Q: The target is S-adenosylmethionine decarboxylase proenzyme from Chloroflexota: MHLMIDGYTADRKLLWDQSRVKGFLETYPSKLGMTSISPPNVVSYKGSKETDWGISGVVLIAESHISVHTFPERNYLNVDIFSCKWFDPDKAEHEVSKLFGVQRTKSNLIERGIEYLTDDEAEEGMLIERLSLADNE

The starting binder is a nanobody: QVQLVESGGGLVQAGGSLRLSCTASGRTDSIDEMAWFRQAPGKEREFLATVFLDDGKMYYMDSVKGRFTISRDKGKNTVYLQMDSLKPEDTAVYYCTAYVYGYGFRAYWGQGTQVTVSS

The two are predicted to dock like this:
Amino acid sequence: MHLMIDGYTADRKLLWDQSRVKGFLETYPSKLGMTSISPPNVVSYKGSKETDWGISGVVLIAESHISVHTFPERNYLNVDIFSCKWFDPDKAEHEVSKLFGVQRTKSNLIERGIEYLTDDEAEEGMLIERLSLADNE
Amino acid sequence: QVQLVESGGGLVQAGGSLRLSCTASGRTDSIDEMAWFRQAPGKEREFLATVFLDDGKMYYMDSVKGRFTISRDKGKNTVYLQMDSLKPEDTAVYYCTAYVYGYGFRAYWGQGTQVTVSS
Repeated sequence: MHLMIDGYTADRKLLWDQSRVKGFLETYPSKLGMTSISPPNVVSYKGSKETDWGISGVVLIAESHISVHTFPERNYLNVDIFSCKWFDPDKAEHEVSKLFGVQRTKSNLIERGIEYLTDDEAEEGMLIERLSLADNE
Repeated sequence: QVQLVESGGGLVQAGGSLRLSCTASGRTDSIDEMAWFRQAPGKEREFLATVFLDDGKMYYMDSVKGRFTISRDKGKNTVYLQMDSLKPEDTAVYYCTAYVYGYGFRAYWGQGTQVTVSS
């Protein structure tokens, strides 16, 4: 499962909180029943364009990952949750919303890695992915 | 700074019911979410149910939806897991978890309570 969350009207102060991003990436793999293979990599970015400033982080899990990019000057973040295990996407959106003070989310859920499934599983997974992409367009 | 104690585990016949309790102590005003997990021998710990303490919103793992119910007692810092229609597959150690979102998003775990479902 690959859940992509866009969070709007997020709390700017929370989006600048590097320890909050790091804590999320350290803790969330275990909530999914997985273990990270290394500590998360979390950096702050302040390039030439202030609207791009923020915090970026990623944690690697065996065949999975979680990433966060915050844009405090836009009151916006994105979160990618790619998991080899099933998880509740509505719960994940709710947790991200509470953690970062998000007022409104837009999300996409896509099945990935379907080419390693049986023919029946691959066909079903590809259909779900196509429907998810059509909804977002 | 948060301590959790689970209770209510035991031996029960398949098709029966149990009610687990989890009582929080310490800095309980800082808790944002409380959840139940379980772990059977030789298996990974799995999520069962959660409740958010600010709005009362609840989520369940699909395999327990309709059989398990999470609830809370606001006055006693206690959450419950009502488990109905128990199956031998539900045999595990059941853990309570509390999540604090402030200052690095921390998880606190109880010591667990054993549930054994006989056929």

Where do they meet?

A: Mostly on two helical stretches of the target, one carrying Phe24, Thr27 and Lys31, the other Lys91, His94, Glu95, Lys98 and Leu99. Numbering runs sequentially along each chain, with no antibody scheme. Every structure and outcome here is computed rather than measured.

Q: With the starting design as the reference, what does Y99F+Y101F do?

A: In the binder's CDR3 loop, Tyr99 rests on target Thr27 and Lys31. Binder Tyr101 meets target Lys98 and Leu99, with a backbone hydrogen bond to Arg20. The variant comes out far behind in the prediction. Both phenylalanines keep those contacts, so the cost of removing the hydroxyls is unexplained.

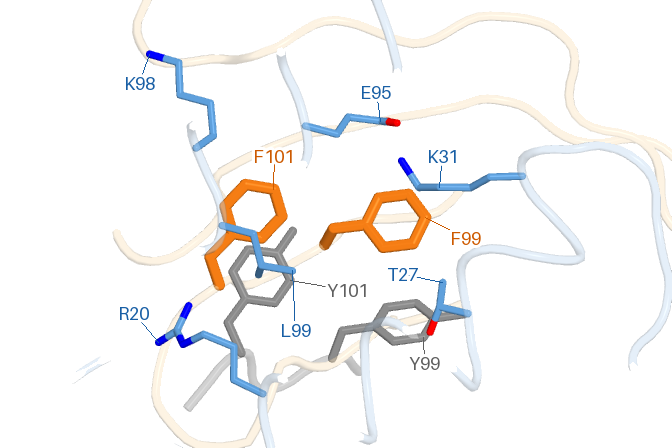
Y99F+Y101F, with old side chains gray, new ones orange, and target residues including Thr27, Lys31 and Lys98 blue. In every panel, a dashed line is a polar contact in that particular model; the text goes by what most predictions agree on, which may be fewer bonds.

Q: What about D54Q?

A: Binder Asp54, in CDR2, lies against target Lys98 and forms a salt bridge with it. This swap comes out behind. Glutamine finds no lasting contact, probably because a neutral amide cannot replace the charge pairing.

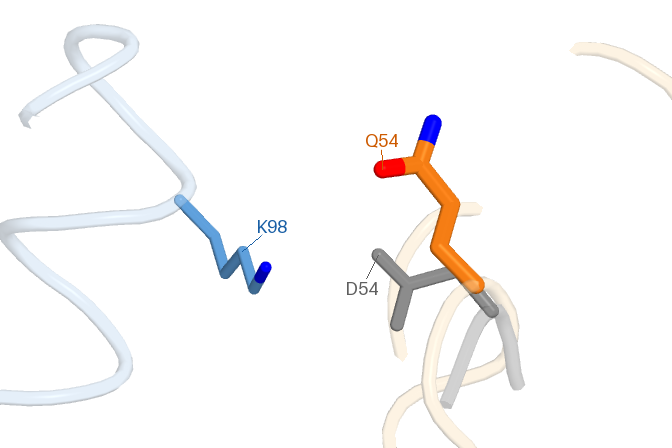
D54Q beside target Lys98.

Q: And Y101S+F105L?

A: Binder Tyr101 touches target Arg20, Lys98 and Leu99. Its CDR3 neighbour Phe105 covers target Gly23, Phe24, Thr27, Lys31 and Leu99, with a backbone hydrogen bond to Thr27. The prediction puts the pair far behind, with no reliable placement on the target. Losing two rings probably removes too much packing surface.

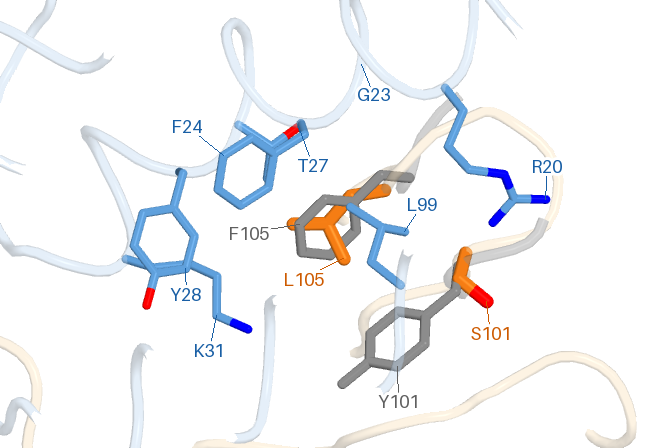
Y101S+F105L with target Arg20, Phe24, Thr27 and Leu99.

Q: How does F52L+Y101H fare?

A: Binder Phe52, in CDR2, leans on target His94 and Glu95, while binder Tyr101 meets Lys98 and Leu99 further along that helix. The variant comes out far behind, and its binding mode is uncertain. Both side chains shrink, which may loosen the fit, but neither can be blamed alone.

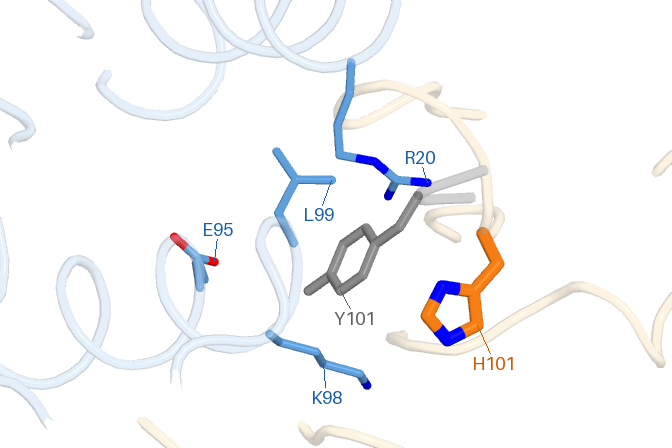
Y101H near target Arg20, Glu95, Lys98 and Leu99.

Q: What of Y101R by itself?

A: It replaces the ring lying against target Lys98 and Leu99, and lands far behind in the prediction. No dependable complex emerges. A flexible, positive side chain plausibly suits a spot between target Arg20 and Lys98 poorly.

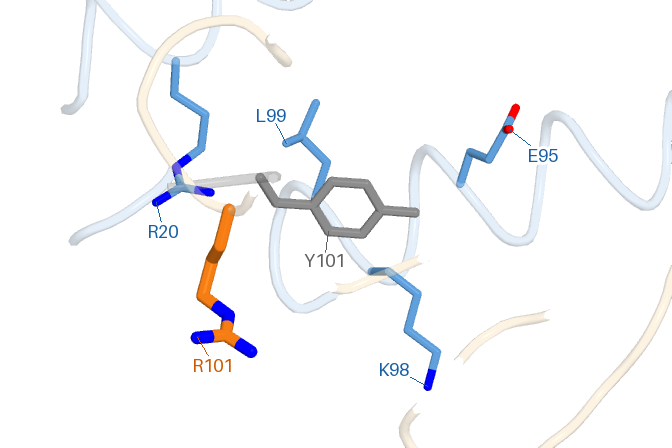
Y101R laid onto the reference's pose, near target Arg20, Lys98 and Leu99.

Q: And Y99M+Y101L?

A: These binder tyrosines cover target Thr27 and Lys31, and Lys98 and Leu99, respectively. The variant comes out far behind and cannot be placed with confidence. Hydrophobic character alone seems insufficient at one or both positions.

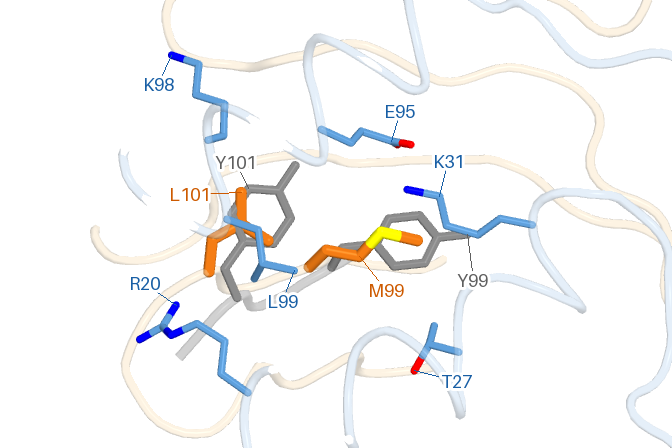
Y99M+Y101L with target Thr27, Lys31, Lys98 and Leu99.

Q: What happens with F105Y+A107F?

A: Binder Phe105 occupies the patch around target Phe24, while Ala107, also in CDR3, only grazes target Thr27. The pair comes out behind. The new tyrosine keeps most of the packing and hydrogen-bonds to target Lys31, but loses the backbone bond to Thr27, which the new phenylalanine now rests against. These contacts do not reveal which swap is responsible.

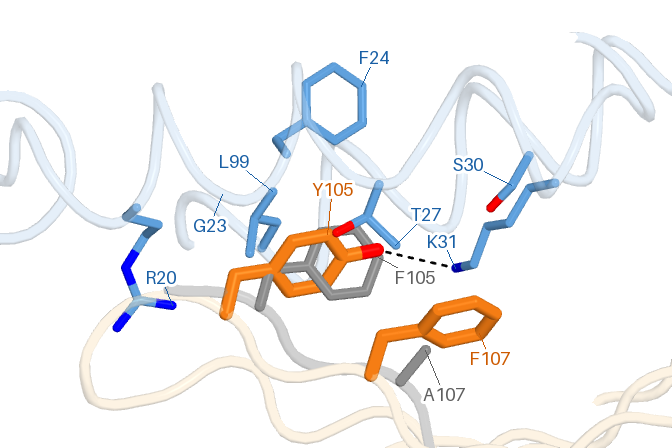
F105Y+A107F near target Phe24, Thr27 and Lys31.

Q: And D55H?

A: Binder Asp55, in CDR2, hydrogen-bonds to target His94 and pairs with Lys98. Histidine falls far behind in the prediction, leaving the docking unresolved. A small, negative side chain probably suits those partners better than a mostly neutral ring.

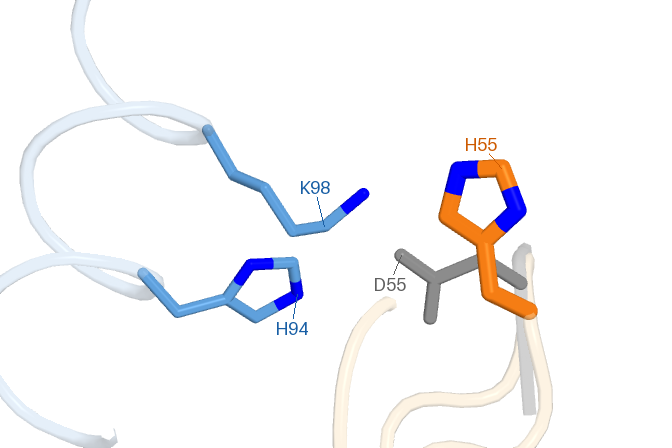
D55H beside target His94 and Lys98.

Q: What does Y103D+F105Y do?

A: Binder Tyr103, in CDR3, just brushes target Arg20, and binder Phe105 sits on the Phe24 patch. This variant comes out ahead and becomes the reference. The aspartate has no stable partner, while the tyrosine again hydrogen-bonds to target Lys31. Extra negative charge may suit this lysine-rich site, though neither swap is isolated.

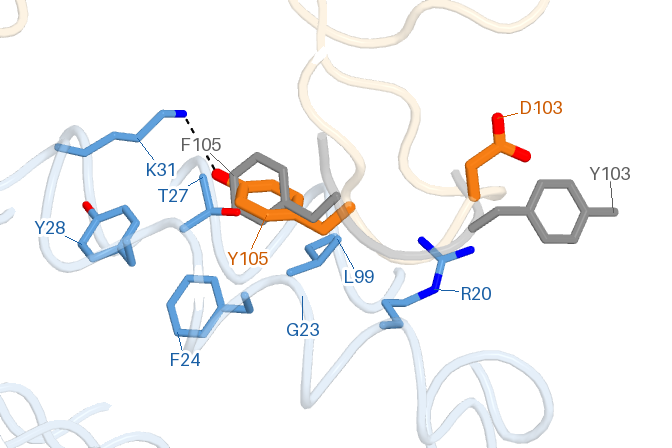
Y103D+F105Y with target Arg20, Phe24, Thr27 and Lys31.

Q: How about E33Q?

A: Binder Glu33, in CDR1, forms a salt bridge with target Lys31 but sits near the like-charged Glu95. The swap comes out far behind, with no trustworthy pose. The bridge apparently matters more than relief from repulsion.

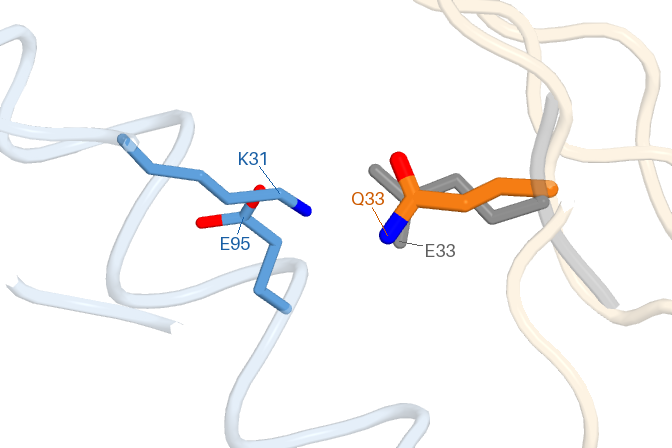
E33Q laid onto the reference's pose, beside target Lys31 and Glu95.

Q: And F52S+Y105Q?

A: Binder Phe52 now touches target His94, Glu95 and Lys98, and binder Tyr105 covers the Phe24 patch. The prediction leaves this variant far behind, its position unsettled. Smaller polar groups probably cannot replace the packing of one or both rings.

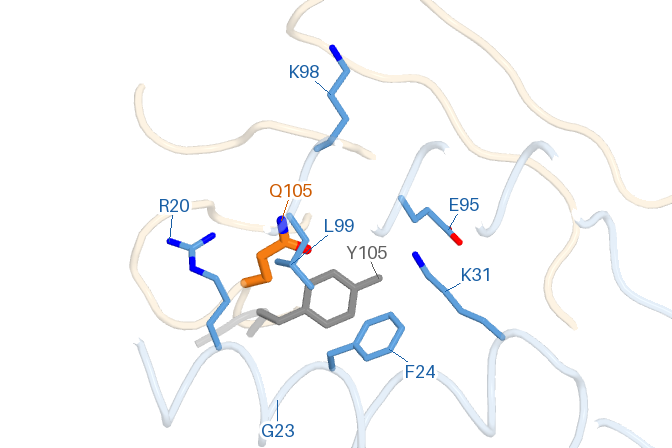
Y105Q laid onto the reference's pose, near target Phe24, Lys31 and Leu99.

Q: What about F52W+D55Y?

A: Binder Phe52 lies on target His94, Glu95 and Lys98, and binder Asp55 pairs with that lysine. Together the swaps come out far behind, without a clear docking arrangement. Crowding, lost charge or both could be the cause.

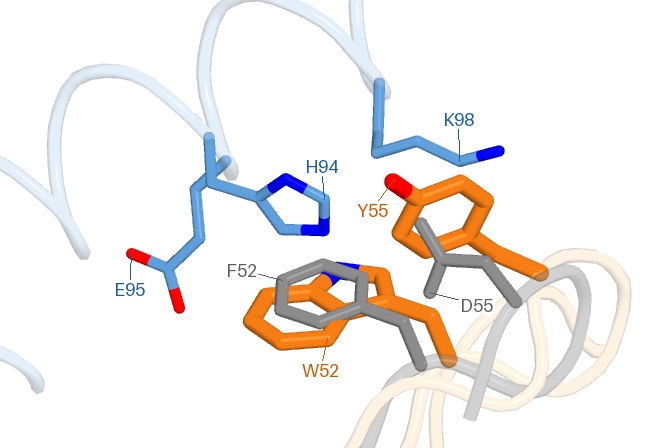
F52W+D55Y with target His94, Glu95 and Lys98.

Q: And G104D?

A: Binder Gly104, in CDR3, lightly skims target Ser19, Arg20 and Gly23. The variant comes out ahead in the prediction and is the new reference. Aspartate nestles against target Ser19 and hydrogen-bonds to it. That gain seems to outweigh the like charge of nearby target Asp17 and binder Tyr105's lost contact with Gly23.

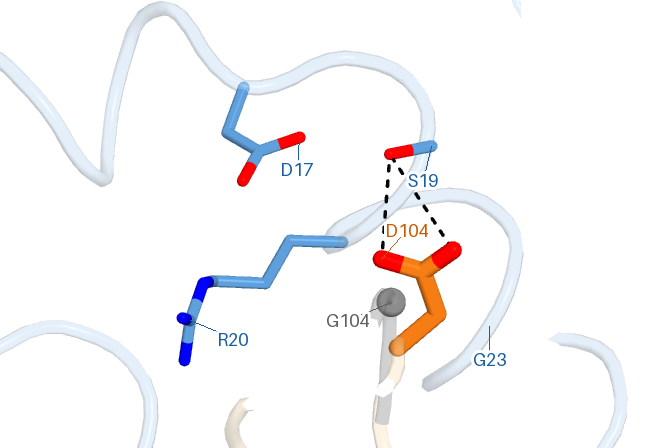
G104D among target Asp17, Ser19, Arg20 and Gly23.

Q: How does E33D+Y105F do?

A: Binder Glu33 bridges to target Lys31 and now presses on Glu95. Binder Tyr105 touches target Phe24, Thr27, Tyr28, Lys31 and Leu99, hydrogen-bonding to the lysine. The pair comes out ahead, and both swaps join the reference.

The shorter acid keeps its bridge and stops pressing on target Glu95, though it stays close, which may ease repulsion. Phenylalanine keeps the packing without the bond to Lys31. Elsewhere, binder Asp55 loses its bridge to target Lys98. Neither swap can take sole credit.

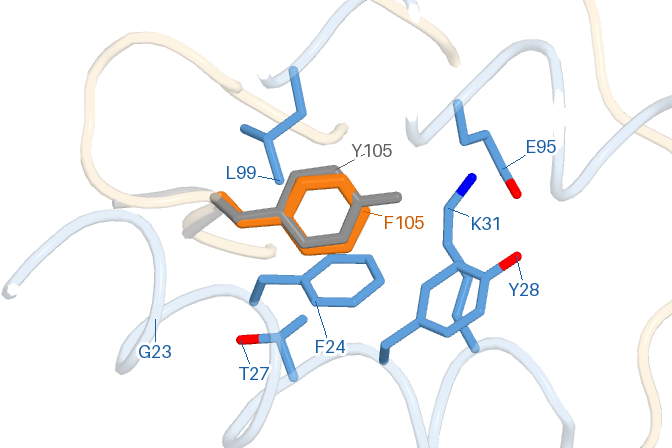
Y105F with target Phe24, Thr27, Tyr28, Lys31 and Leu99.

Q: What of D33S+Y101N?

A: Binder Asp33 pairs with target Lys31, and binder Tyr101 spans target Glu95, Lys98 and Leu99. This one comes out far behind, and the modelled complex is unreliable. Removing the acid, the ring or both could account for that.

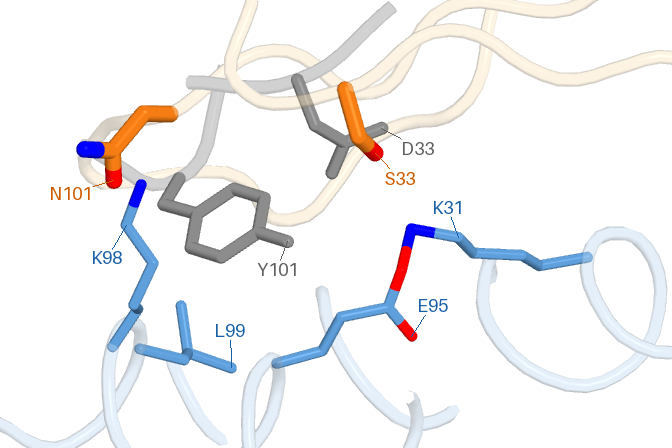
D33S+Y101N near target Lys31, Glu95, Lys98 and Leu99.

Q: And D55Y+F105M?

A: Binder Asp55 now hydrogen-bonds to target His94, while binder Phe105 fills the Phe24 patch. In the prediction the variant ends up far behind, with no firm placement. Tyrosine may be too bulky at one position, or methionine too flexible at the other.

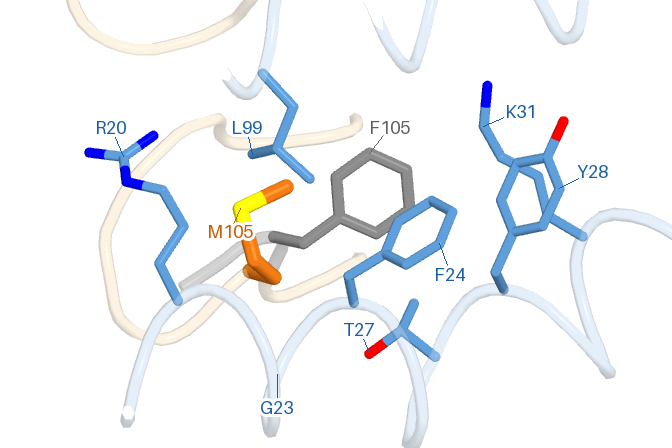
F105M laid onto the reference's pose, near target Phe24, Thr27 and Leu99.

Q: What does D54F do?

A: Binder Asp54 holds a salt bridge to target Lys98. The swap comes out far behind. The ring lies against target His94 and Lys98, but the bridge is gone. Binder Phe52 also loses touch with Lys98, and binder Asp104 with target Arg20 and Asp17. Added packing seems a poor substitute for the charge pair.

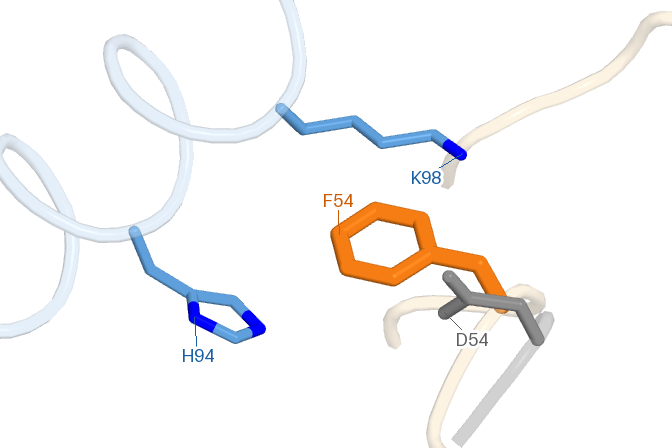
D54F beside target His94 and Lys98.

Q: Which design is best overall?

A: The one carrying E33D+Y103D+G104D, with binder Phe105 restored. It comes out far ahead of the start, with a confidently predicted interface: QVQLVESGGGLVQAGGSLRLSCTASGRTDSIDDMAWFRQAPGKEREFLATVFLDDGKMYYMDSVKGRFTISRDKGKNTVYLQMDSLKPEDTAVYYCTAYVYGDDFRAYWGQGTQVTVSS

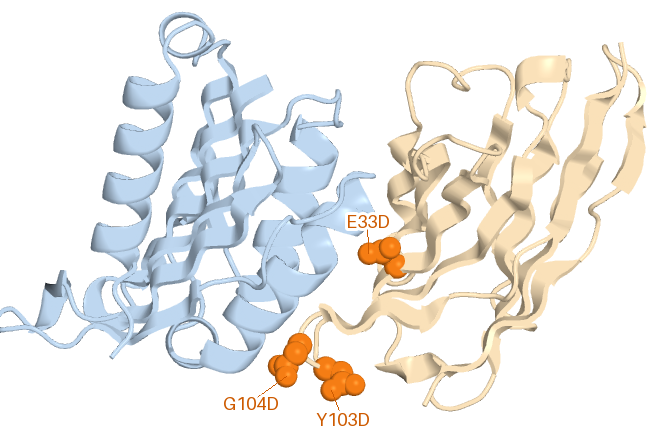
The final complex, with the target pale blue, the binder pale orange and the side chains of E33D+Y103D+G104D as orange spheres.

Q: So what does this target want from a binder?

A: The predictions favor acids facing its lysines and aromatic rings lying on its helices. Aspartates at binder positions 33 and 54 pair with target Lys31 and Lys98, and those at 55 and 104 hydrogen-bond to target His94 and Ser19. Binder Asp103 is accommodated, though its own contribution is unclear.

Binder Phe52, Tyr99, Tyr101 and Phe105 supply much of the packing, with tyrosine also workable at 105, although most of that evidence comes from paired swaps. The predictions argue against neutralizing binder positions 33, 54 or 55, placing a positive charge at 101, stripping both hydroxyls from 99 and 101, or trading the rings for small or flexible side chains.